The target was a bacterial DUF4878 domain-containing protein, or possibly one domain of it: MAIFMNKKTLFLILAFTFLVSSCGGRLPSTTRSQHLIQHYFKKYAKKYPETIYGQNKLKKVEIENREEIRKHFVSVEAYIVLEDGNLRKIYATLEKKSLGWKFFSWEDATGL

The starting binder was an antibody Fv: VH: EVQLVESGGGVVQPGGSLRLSCAASGFTISSYYMSWIRQAPGKGLEWVSGIQRGSGSTYYRDSVKGRFTISRDNSRKTLYLQMNSLRAEDTAVYYCARAFSRYFLRGAFGYWGQGTTVTVSS VL: DIVMTQTPLSLPVTPGEPASISCRSNQDLDNPENQGRFEWYLQKPGQSPRLLIYKVPIQASGVPDRFSGSGAGTDFTLRISRVEAEDVGVYYCMQSLEYPLTFGQGTKVDIK

Here is the predicted structure of the unmutated complex.
Amino acid sequence: MAIFMNKKTLFLILAFTFLVSSCGGRLPSTTRSQHLIQHYFKKYAKKYPETIYGQNKLKKVEIENREEIRKHFVSVEAYIVLEDGNLRKIYATLEKKSLGWKFFSWEDATGL
Amino acid sequence: EVQLVESGGGVVQPGGSLRLSCAASGFTISSYYMSWIRQAPGKGLEWVSGIQRGSGSTYYRDSVKGRFTISRDNSRKTLYLQMNSLRAEDTAVYYCARAFSRYFLRGAFGYWGQGTTVTVSS
Amino acid sequence: DIVMTQTPLSLPVTPGEPASISCRSNQDLDNPENQGRFEWYLQKPGQSPRLLIYKVPIQASGVPDRFSGSGAGTDFTLRISRVEAEDVGVYYCMQSLEYPLTFGQGTKVDIK
């Protein structure tokens, strides 16, 4: 729909949509979940260069499911795609803190 | 409502066999990590065996490997522990336990049955 | 096998006061691929065990806020901020990092 023709109007709509997404649920958005996991594993790869994550660059993270497990804690089912084509499945735990969602922990679920 | 009910315990002589059952309701048993955990009289908790969600990979403490077999039957909604070559040290209350969420692949036992008693004595 | 050692083994308590139980493993439980594989359970007299804390410090559903878990590496603590009469029983720590899963010996908490 091509209703909005100027940059200020488009910016306000994008800002409003982003704010509604950020405030709208008890779950982190798919995009926020991807970002938290990507950020964590890029740091993890540097800290643990001997691992599959350290030896292969992260290409993308795909979110399959998000489920609240306790107040302020969400489990995220995700796939990590490495540049060599290796596919890793993880269950990540995200924690909602006063300043937003943070990466808490993870476990490898490849093969499940 | 998730429920776990163990049965099949009893008194058996050393070298004997028993099959424990854990009737599950309120969930699909192949969707969760499940285990048998035992407690000898006056003693602490001891993990015995586990079975992974989905794949059904099985795990055992060393003292029961080759003697005990964990299994499940989705159509009967039942987890089993086949116990062969029983020894006096296997005397315990046996609990069936399930991970509280499908996203926890080991431990985090949020649901327990009431236990069933196995006594191995001559 | 990972050995979990609890202290104290017996803990007399006064209602209304804080209490803590320590659990130490003989191996570092900080595994980069399976973080937070440490748990606390309570077995009240005549009852089956109940999960209190998993992936330290996450409380299980329905567990009162007075229970909290902390720790990392080899040293973990369960704290009860204000003990109540219903908190009596035997407390067990457990590691779920490696097979076989192993419990501590238990800490019996009784009212003085």

Numbering is sequential along each chain. Binder residues are marked HC (heavy chain) or LC (light chain), and unmarked residues belong to the target. All structures and binding effects here were predicted by computation, not observed in experiments.

The site consisted largely of strands. In CDR-H3, HC Tyr103 lay against Glu67, Ser75, Glu77 and Tyr91, HC Phe104 met Ile69, and HC Leu105 met Tyr91, Ala109 and Leu112. CDR-L2 covered Arg70, Phe73 and Phe104, while CDR-L1 reached Tyr44, Tyr48 and Trp106. LC Arg37 and LC Lys55 formed salt bridges with Glu107. Each mutant was built from the best design so far, the current lead, and compared with it.

The first mutant had lysine in place of HC Arg102 and tryptophan in place of HC Phe104. In this model, it appeared worse at binding the target. The arginine had grazed Asn65, Glu67, Glu77 and Tyr91, whereas the shorter lysine brushed only Glu67 and Tyr91. Tryptophan met Ile69 as phenylalanine had, so its larger ring found no new partner. Neither substitution was kept.

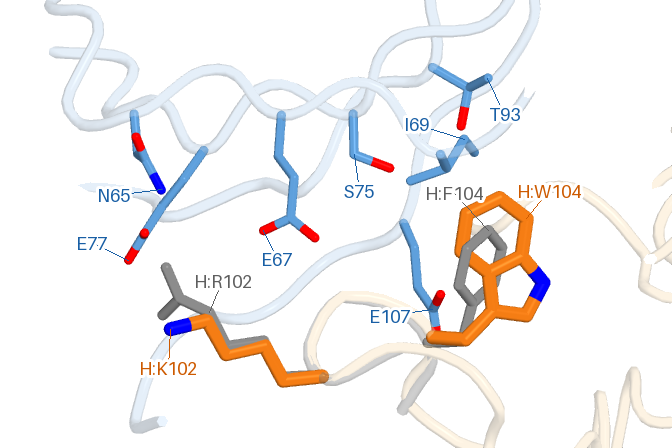
Lysine at HC 102 and tryptophan at HC 104 near Glu67, Ile69 and Glu77, with old side chains gray, new ones orange and target residues blue. In every panel, a dashed line is a polar contact in that particular model; the description keeps to bonds found in a majority of the models.

Next came glutamine in place of HC Phe100, leucine in place of LC Asn34 and glutamate in place of LC Lys55. On this prediction, they would make binding far weaker, and no reliable pose emerged. The first two positions had made only glancing contacts, but LC Lys55 had touched Phe104, hydrogen-bonded to Ser105 and paired with Glu107. Reversing its charge beside that acid was a plausible cause. The lead stood.

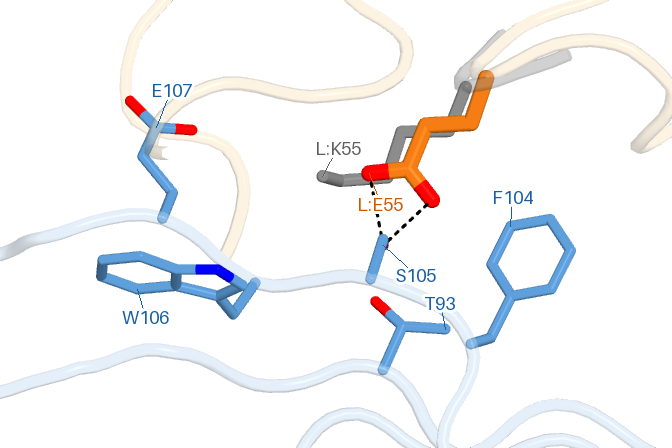
Glutamate at LC 55 with Phe104, Ser105 and Glu107.

A mutant with lysine in place of LC Gly36 and arginine in place of LC Gln59 was judged beneficial by the model. Glycine had made no steady contact, whereas the long lysine side chain rested against Phe104 and Ser105. LC Arg59 kept a backbone hydrogen bond to Arg70 but lost the glutamine's side-chain bond and brought like charges together. The lysine therefore seemed the likelier source of the gain. This mutant became the current lead.

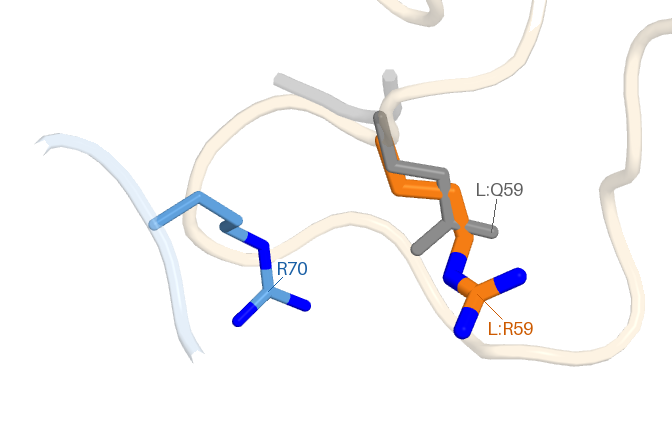
Arginine at LC 59 beside Arg70.

Glutamate in place of HC Gln52, with phenylalanine in place of HC Tyr103, weakened predicted binding. HC 52 lost its light touch on Leu112. Phenylalanine preserved the ring contacts but, lacking a hydroxyl, gave up hydrogen bonds to Asn65 and Glu77. Nearby, HC Arg102 switched its salt bridge from Glu67 to Glu77. Either substitution could have been responsible, and both were dropped.

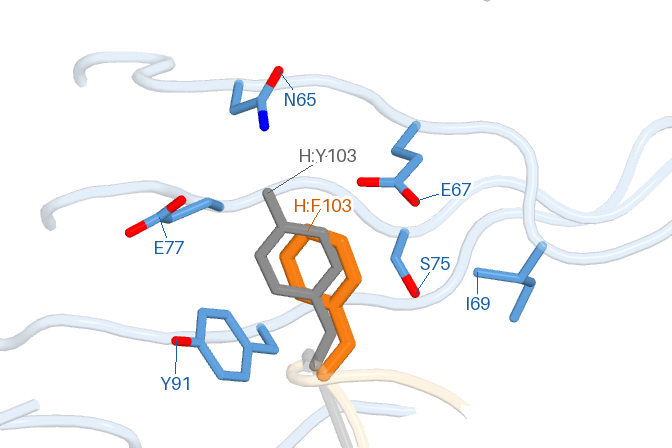
Phenylalanine at HC 103 among Asn65, Glu67, Ser75, Glu77 and Tyr91.

With phenylalanine in place of HC Tyr103, glycine in place of LC Asn34 and tryptophan in place of LC Ala60, modelled engagement of the target waned sharply. The hydroxyl's bonds again disappeared, glycine made no steady contact, and tryptophan merely skimmed Arg70, as alanine had. HC Phe100 also left Ile69, LC Gln35 lost a hydrogen bond to Tyr40, and LC Lys36 left Ser105. These scattered losses suggested a disturbed fit across several loops, and the lead was retained.

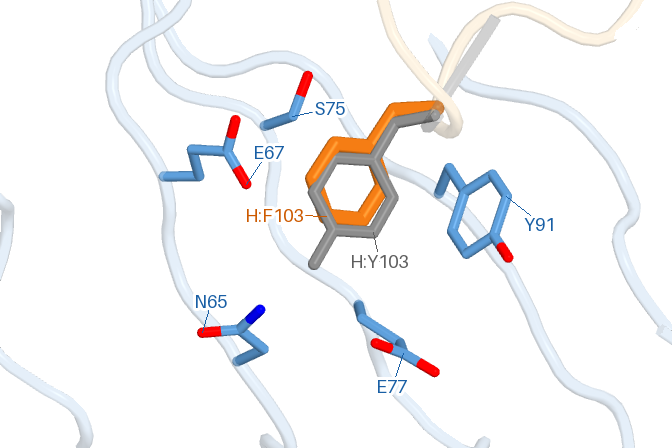
Phenylalanine at HC 103 with Asn65, Glu77 and Tyr91.

Histidine in place of the framework residue LC Tyr54, together with proline in place of LC Ala60, appeared in this model to leave the binder far worse at binding. The smaller histidine lost tyrosine's slight contact with Ile69 and Arg70, while proline still grazed Arg70. More distant hydrogen bonds to Glu77, Trp106 and Tyr40 vanished, so these peripheral positions may have helped to seat the loops. Neither change was carried forward.

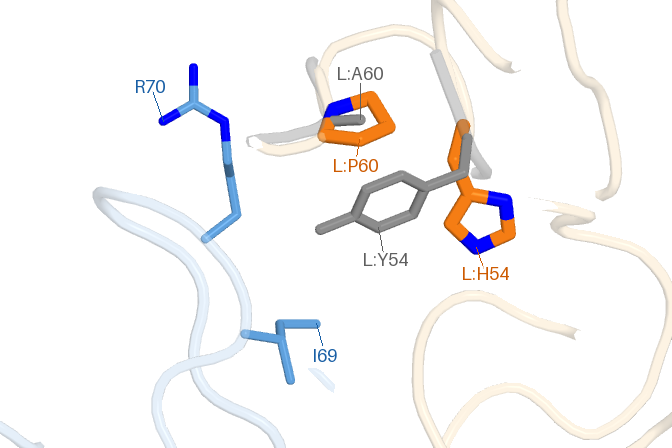
Histidine at LC 54 and proline at LC 60 near Ile69 and Arg70.

Threonine in place of LC Glu33 and leucine in place of LC Ile58 would, on this prediction, make binding much weaker. LC 33 exchanged its packing against Trp106 for a backbone hydrogen bond. Leucine retained Phe73 and Phe104 but lost Arg70, a reminder that isomers with different branching can fill a site differently. Contacts elsewhere with Ile69, Glu77 and Tyr40 also lapsed, and the mutant was set aside.

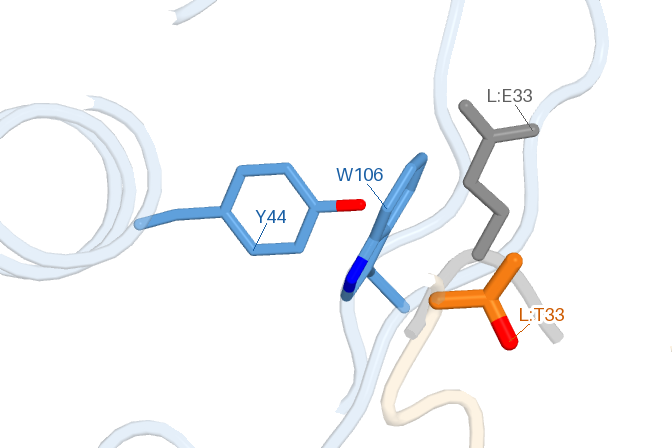
Threonine at LC 33 with Tyr44 and Trp106.

For glutamine in place of HC Tyr103 and tyrosine in place of HC Leu105, the computed verdict was strongly detrimental. Glutamine kept Ser75 and Tyr91 but lost Asn65, Glu67 and Glu77. The new tyrosine bonded to the backbone of Asp108, yet gave up Tyr91, Ala109 and the backbone hydrogen bond to Glu107. The first position apparently needed a broad ring and the second a more compact group. The lead was unchanged.

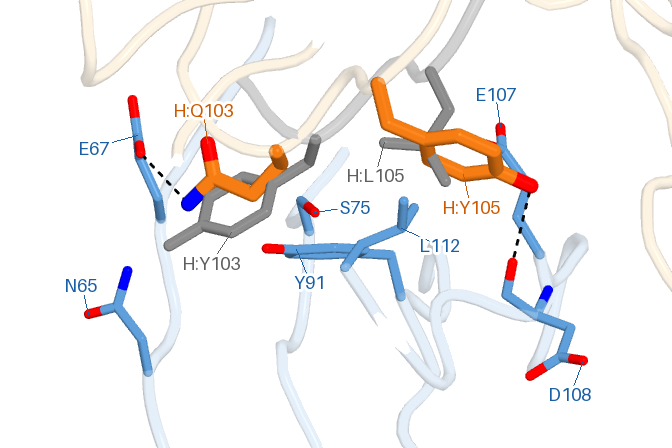
Glutamine at HC 103 and tyrosine at HC 105 with Ser75, Tyr91, Asp108 and Leu112.

Valine in place of HC Leu105, glycine in place of LC Asn34 and serine in place of LC Arg37 improved predicted binding. Valine kept all of leucine's partners. Glycine, which permits backbone angles difficult for other residues, now formed a backbone-to-backbone hydrogen bond with Trp106. LC Glu33 also bonded to Trp106 through its backbone, while LC Pro32 ceased to. Serine gave up the salt bridge to Glu107, and HC Tyr103 lost its bond to Glu77. A better-seated CDR-L1 may have outweighed these losses, although the same glycine had made no such bond in an earlier combination. This became the current lead.

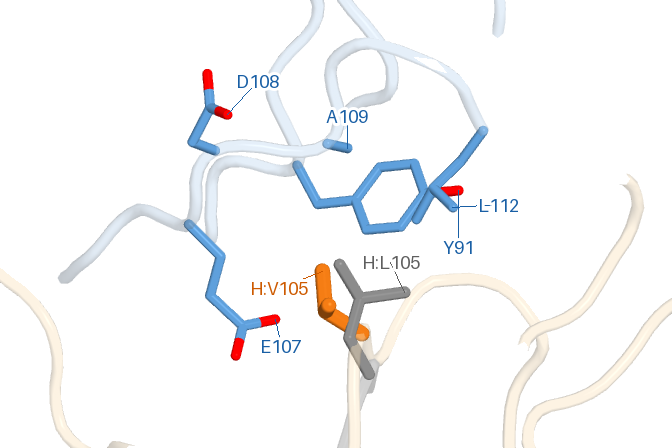
Valine at HC 105 with Tyr91, Glu107, Ala109 and Leu112.

When tyrosine stood in place of HC Arg102, methionine in place of LC Glu33 and histidine in place of LC Ala60, predicted engagement fell steeply. The model could not place this mutant with confidence. In the lead, LC Glu33 bonded to Trp106 through its backbone and the other two residues lay only loosely against the target, so the contacts did not explain the result. All three substitutions were discarded.

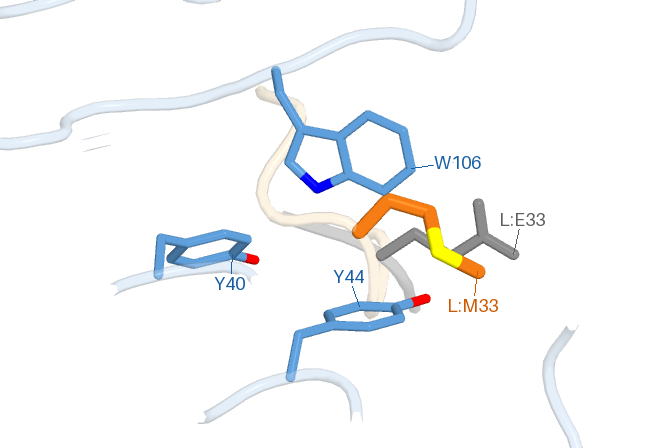
Methionine at LC 33, overlaid on the earlier pose, with Tyr40, Tyr44 and Trp106.

The next mutant had threonine in place of HC Tyr103, proline in place of LC Gly34 and leucine in place of LC Lys55. In this model, it appeared far worse at binding. Proline kept the Trp106 bond and added contacts with Tyr40, Phe103 and Ser105. However, the small threonine reached only Ser75 and Tyr91, and leucine retained Thr93 while losing Phe104 and the hydrogen bond to Ser105. Those losses probably dominated, and the lead stood.

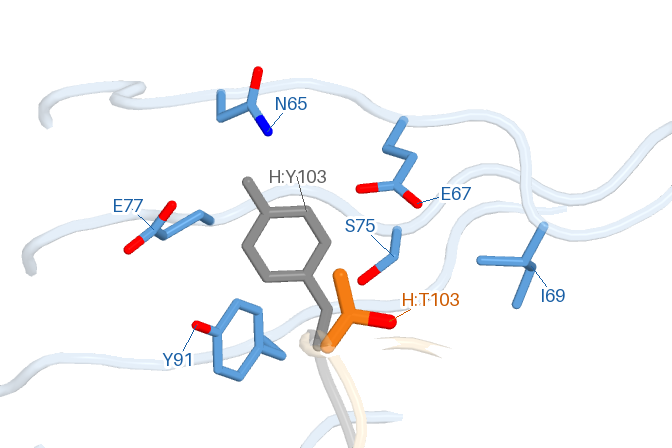
Threonine at HC 103 with Glu67, Ser75, Glu77 and Tyr91.

On this prediction, proline in place of HC Ser101 and leucine in place of LC Pro32 would make binding far weaker. HC 101 lost a faint contact with Glu67. LC 32, previously just brushing Tyr44, gained packing and a backbone hydrogen bond with Tyr48, and LC Lys55 regained its salt bridge to Glu107. Contacts alone thus gave little explanation, though adding one proline and removing another could have strained the loops. Neither substitution was kept.

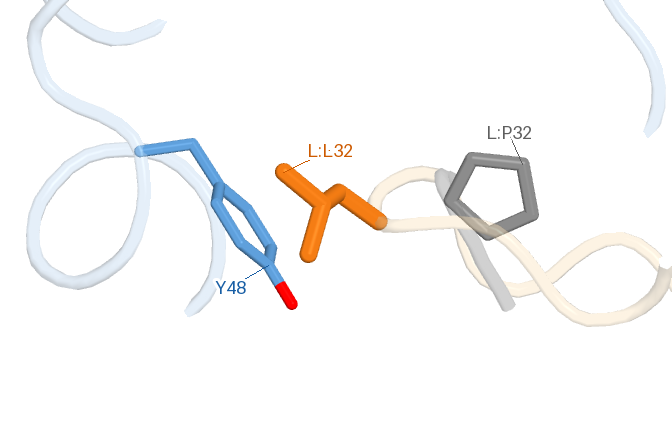
Leucine at LC 32 beside Tyr48.

Phenylalanine in place of HC Tyr103, combined with proline in place of LC Glu33, received a beneficial verdict from the model. Phenylalanine lost the hydrogen bond to Asn65 but kept every ring contact. Proline preserved the backbone bond to Trp106 and nestled against Tyr44 and Tyr48, aromatic partners well suited to its ring. LC Pro32 now met Trp106, and HC Ser101 bonded to Glu67. Since phenylalanine had also appeared in two poorer mutants, it was probably tolerated here while proline supplied the gain. This became the current lead.

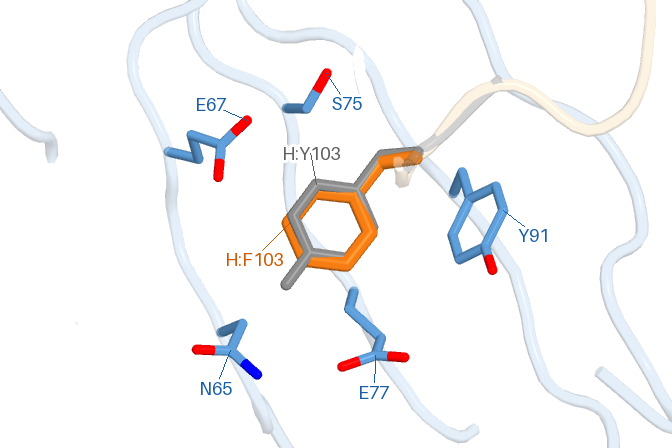
Phenylalanine at HC 103 with Asn65, Glu67, Ser75, Glu77 and Tyr91.

Isoleucine in place of LC Pro33 and methionine in place of LC Ile58 greatly weakened predicted binding, leaving no trustworthy pose. The proline had fitted against Tyr44 and Tyr48, and the original isoleucine against Arg70, Phe73 and Phe104. Both replacements were hydrophobic but more flexible, suggesting that shape mattered at one or both positions. The lead was retained.

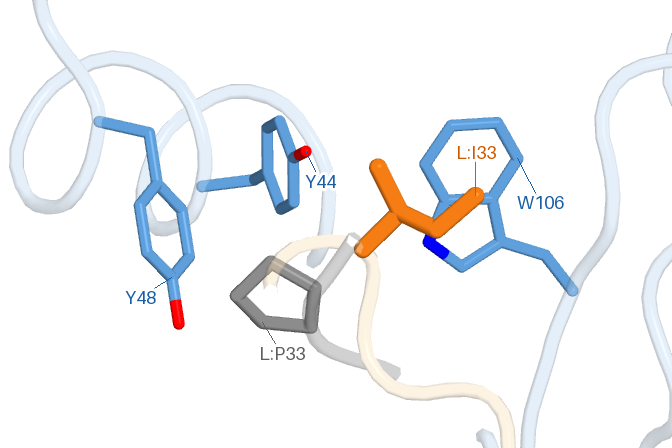
Isoleucine at LC 33 with Tyr44, Tyr48 and Trp106.

With tyrosine in place of HC Arg102 and proline in place of LC Arg59, computed engagement waned severely, and the binder's placement was uncertain. Tyrosine could not reproduce the lead's salt bridge to Glu67. Proline, having no amide hydrogen and a restricted backbone, may also have disrupted the backbone bond from LC 59 to Arg70. The mutant was set aside.

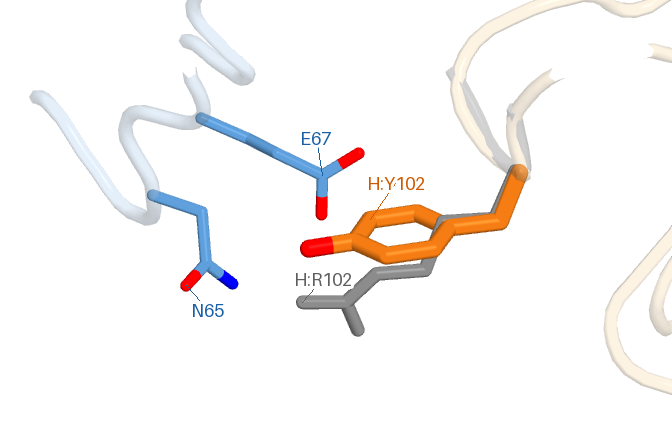
Tyrosine at HC 102, overlaid on the earlier pose, near Asn65 and Glu67.

Leucine in place of HC Arg102 and leucine in place of LC Gln35 appeared, in this model, to leave the binder much worse at binding. The pose shifted, and HC 102 traded its salt bridge with Glu67 for contact with Arg70 and Phe73. LC 35 lost Glu107, HC Ser101 lost Glu67, and HC Phe100 left Ile69. The replaced polar residues may have helped hold the binder in register. Neither substitution was kept.

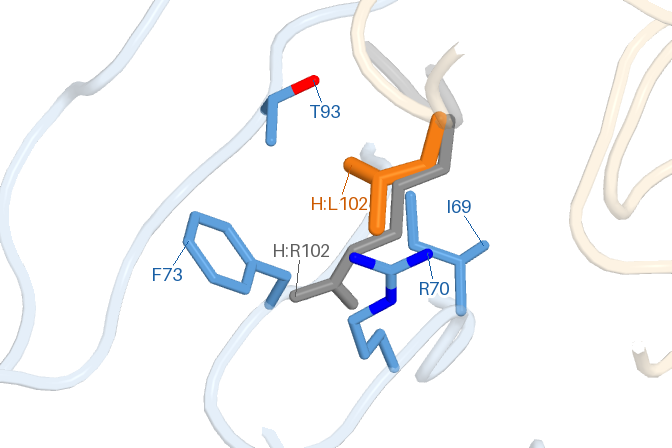
Leucine at HC 102 with Ile69, Arg70 and Phe73, the earlier binder overlaid on this mutant's pose.

The best design overall carried HC Phe103, HC Val105, LC Pro33, LC Gly34, LC Lys36, LC Ser37 and LC Arg59. It was predicted to bind far better than the starting Fv, with a confidently modelled interface.

Its sequence was: VH: EVQLVESGGGVVQPGGSLRLSCAASGFTISSYYMSWIRQAPGKGLEWVSGIQRGSGSTYYRDSVKGRFTISRDNSRKTLYLQMNSLRAEDTAVYYCARAFSRFFVRGAFGYWGQGTTVTVSS VL: DIVMTQTPLSLPVTPGEPASISCRSNQDLDNPPGQKSFEWYLQKPGQSPRLLIYKVPIRASGVPDRFSGSGAGTDFTLRISRVEAEDVGVYYCMQSLEYPLTFGQGTKVDIK

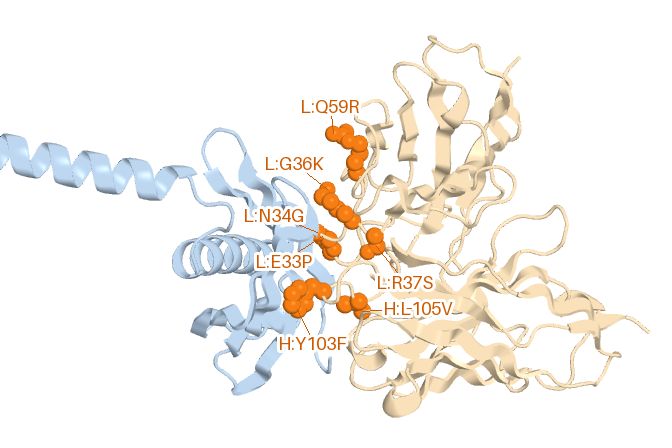
The whole final complex, with the target pale blue, the binder pale orange and side chains that differ from the start as orange spheres.

Because substitutions were always tested in groups, the preference at any one position remained an inference. In CDR-H3, the predictions favored an aromatic ring at HC 103 spanning Asn65, Glu67, Ser75, Glu77 and Tyr91, with the hydroxyl optional. They also favored arginine at HC 102 beside Glu67, phenylalanines at HC 100 and HC 104 against Ile69, and a compact aliphatic residue at HC 105 between Tyr91 and Leu112. In the light chain, they favored proline at LC 33 against Tyr44 and Tyr48, glycine at LC 34 bonding to the Trp106 backbone, lysines at LC 36 and LC 55 near Ser105, and isoleucine at LC 58 against Arg70, Phe73 and Phe104. Salt bridges to Glu107 appeared dispensable. The predictions argued against combinations that removed the ring at HC 103, replaced HC Arg102, LC Lys55 or LC Ile58, enlarged LC Ala60, or put proline at HC 101 or LC 59.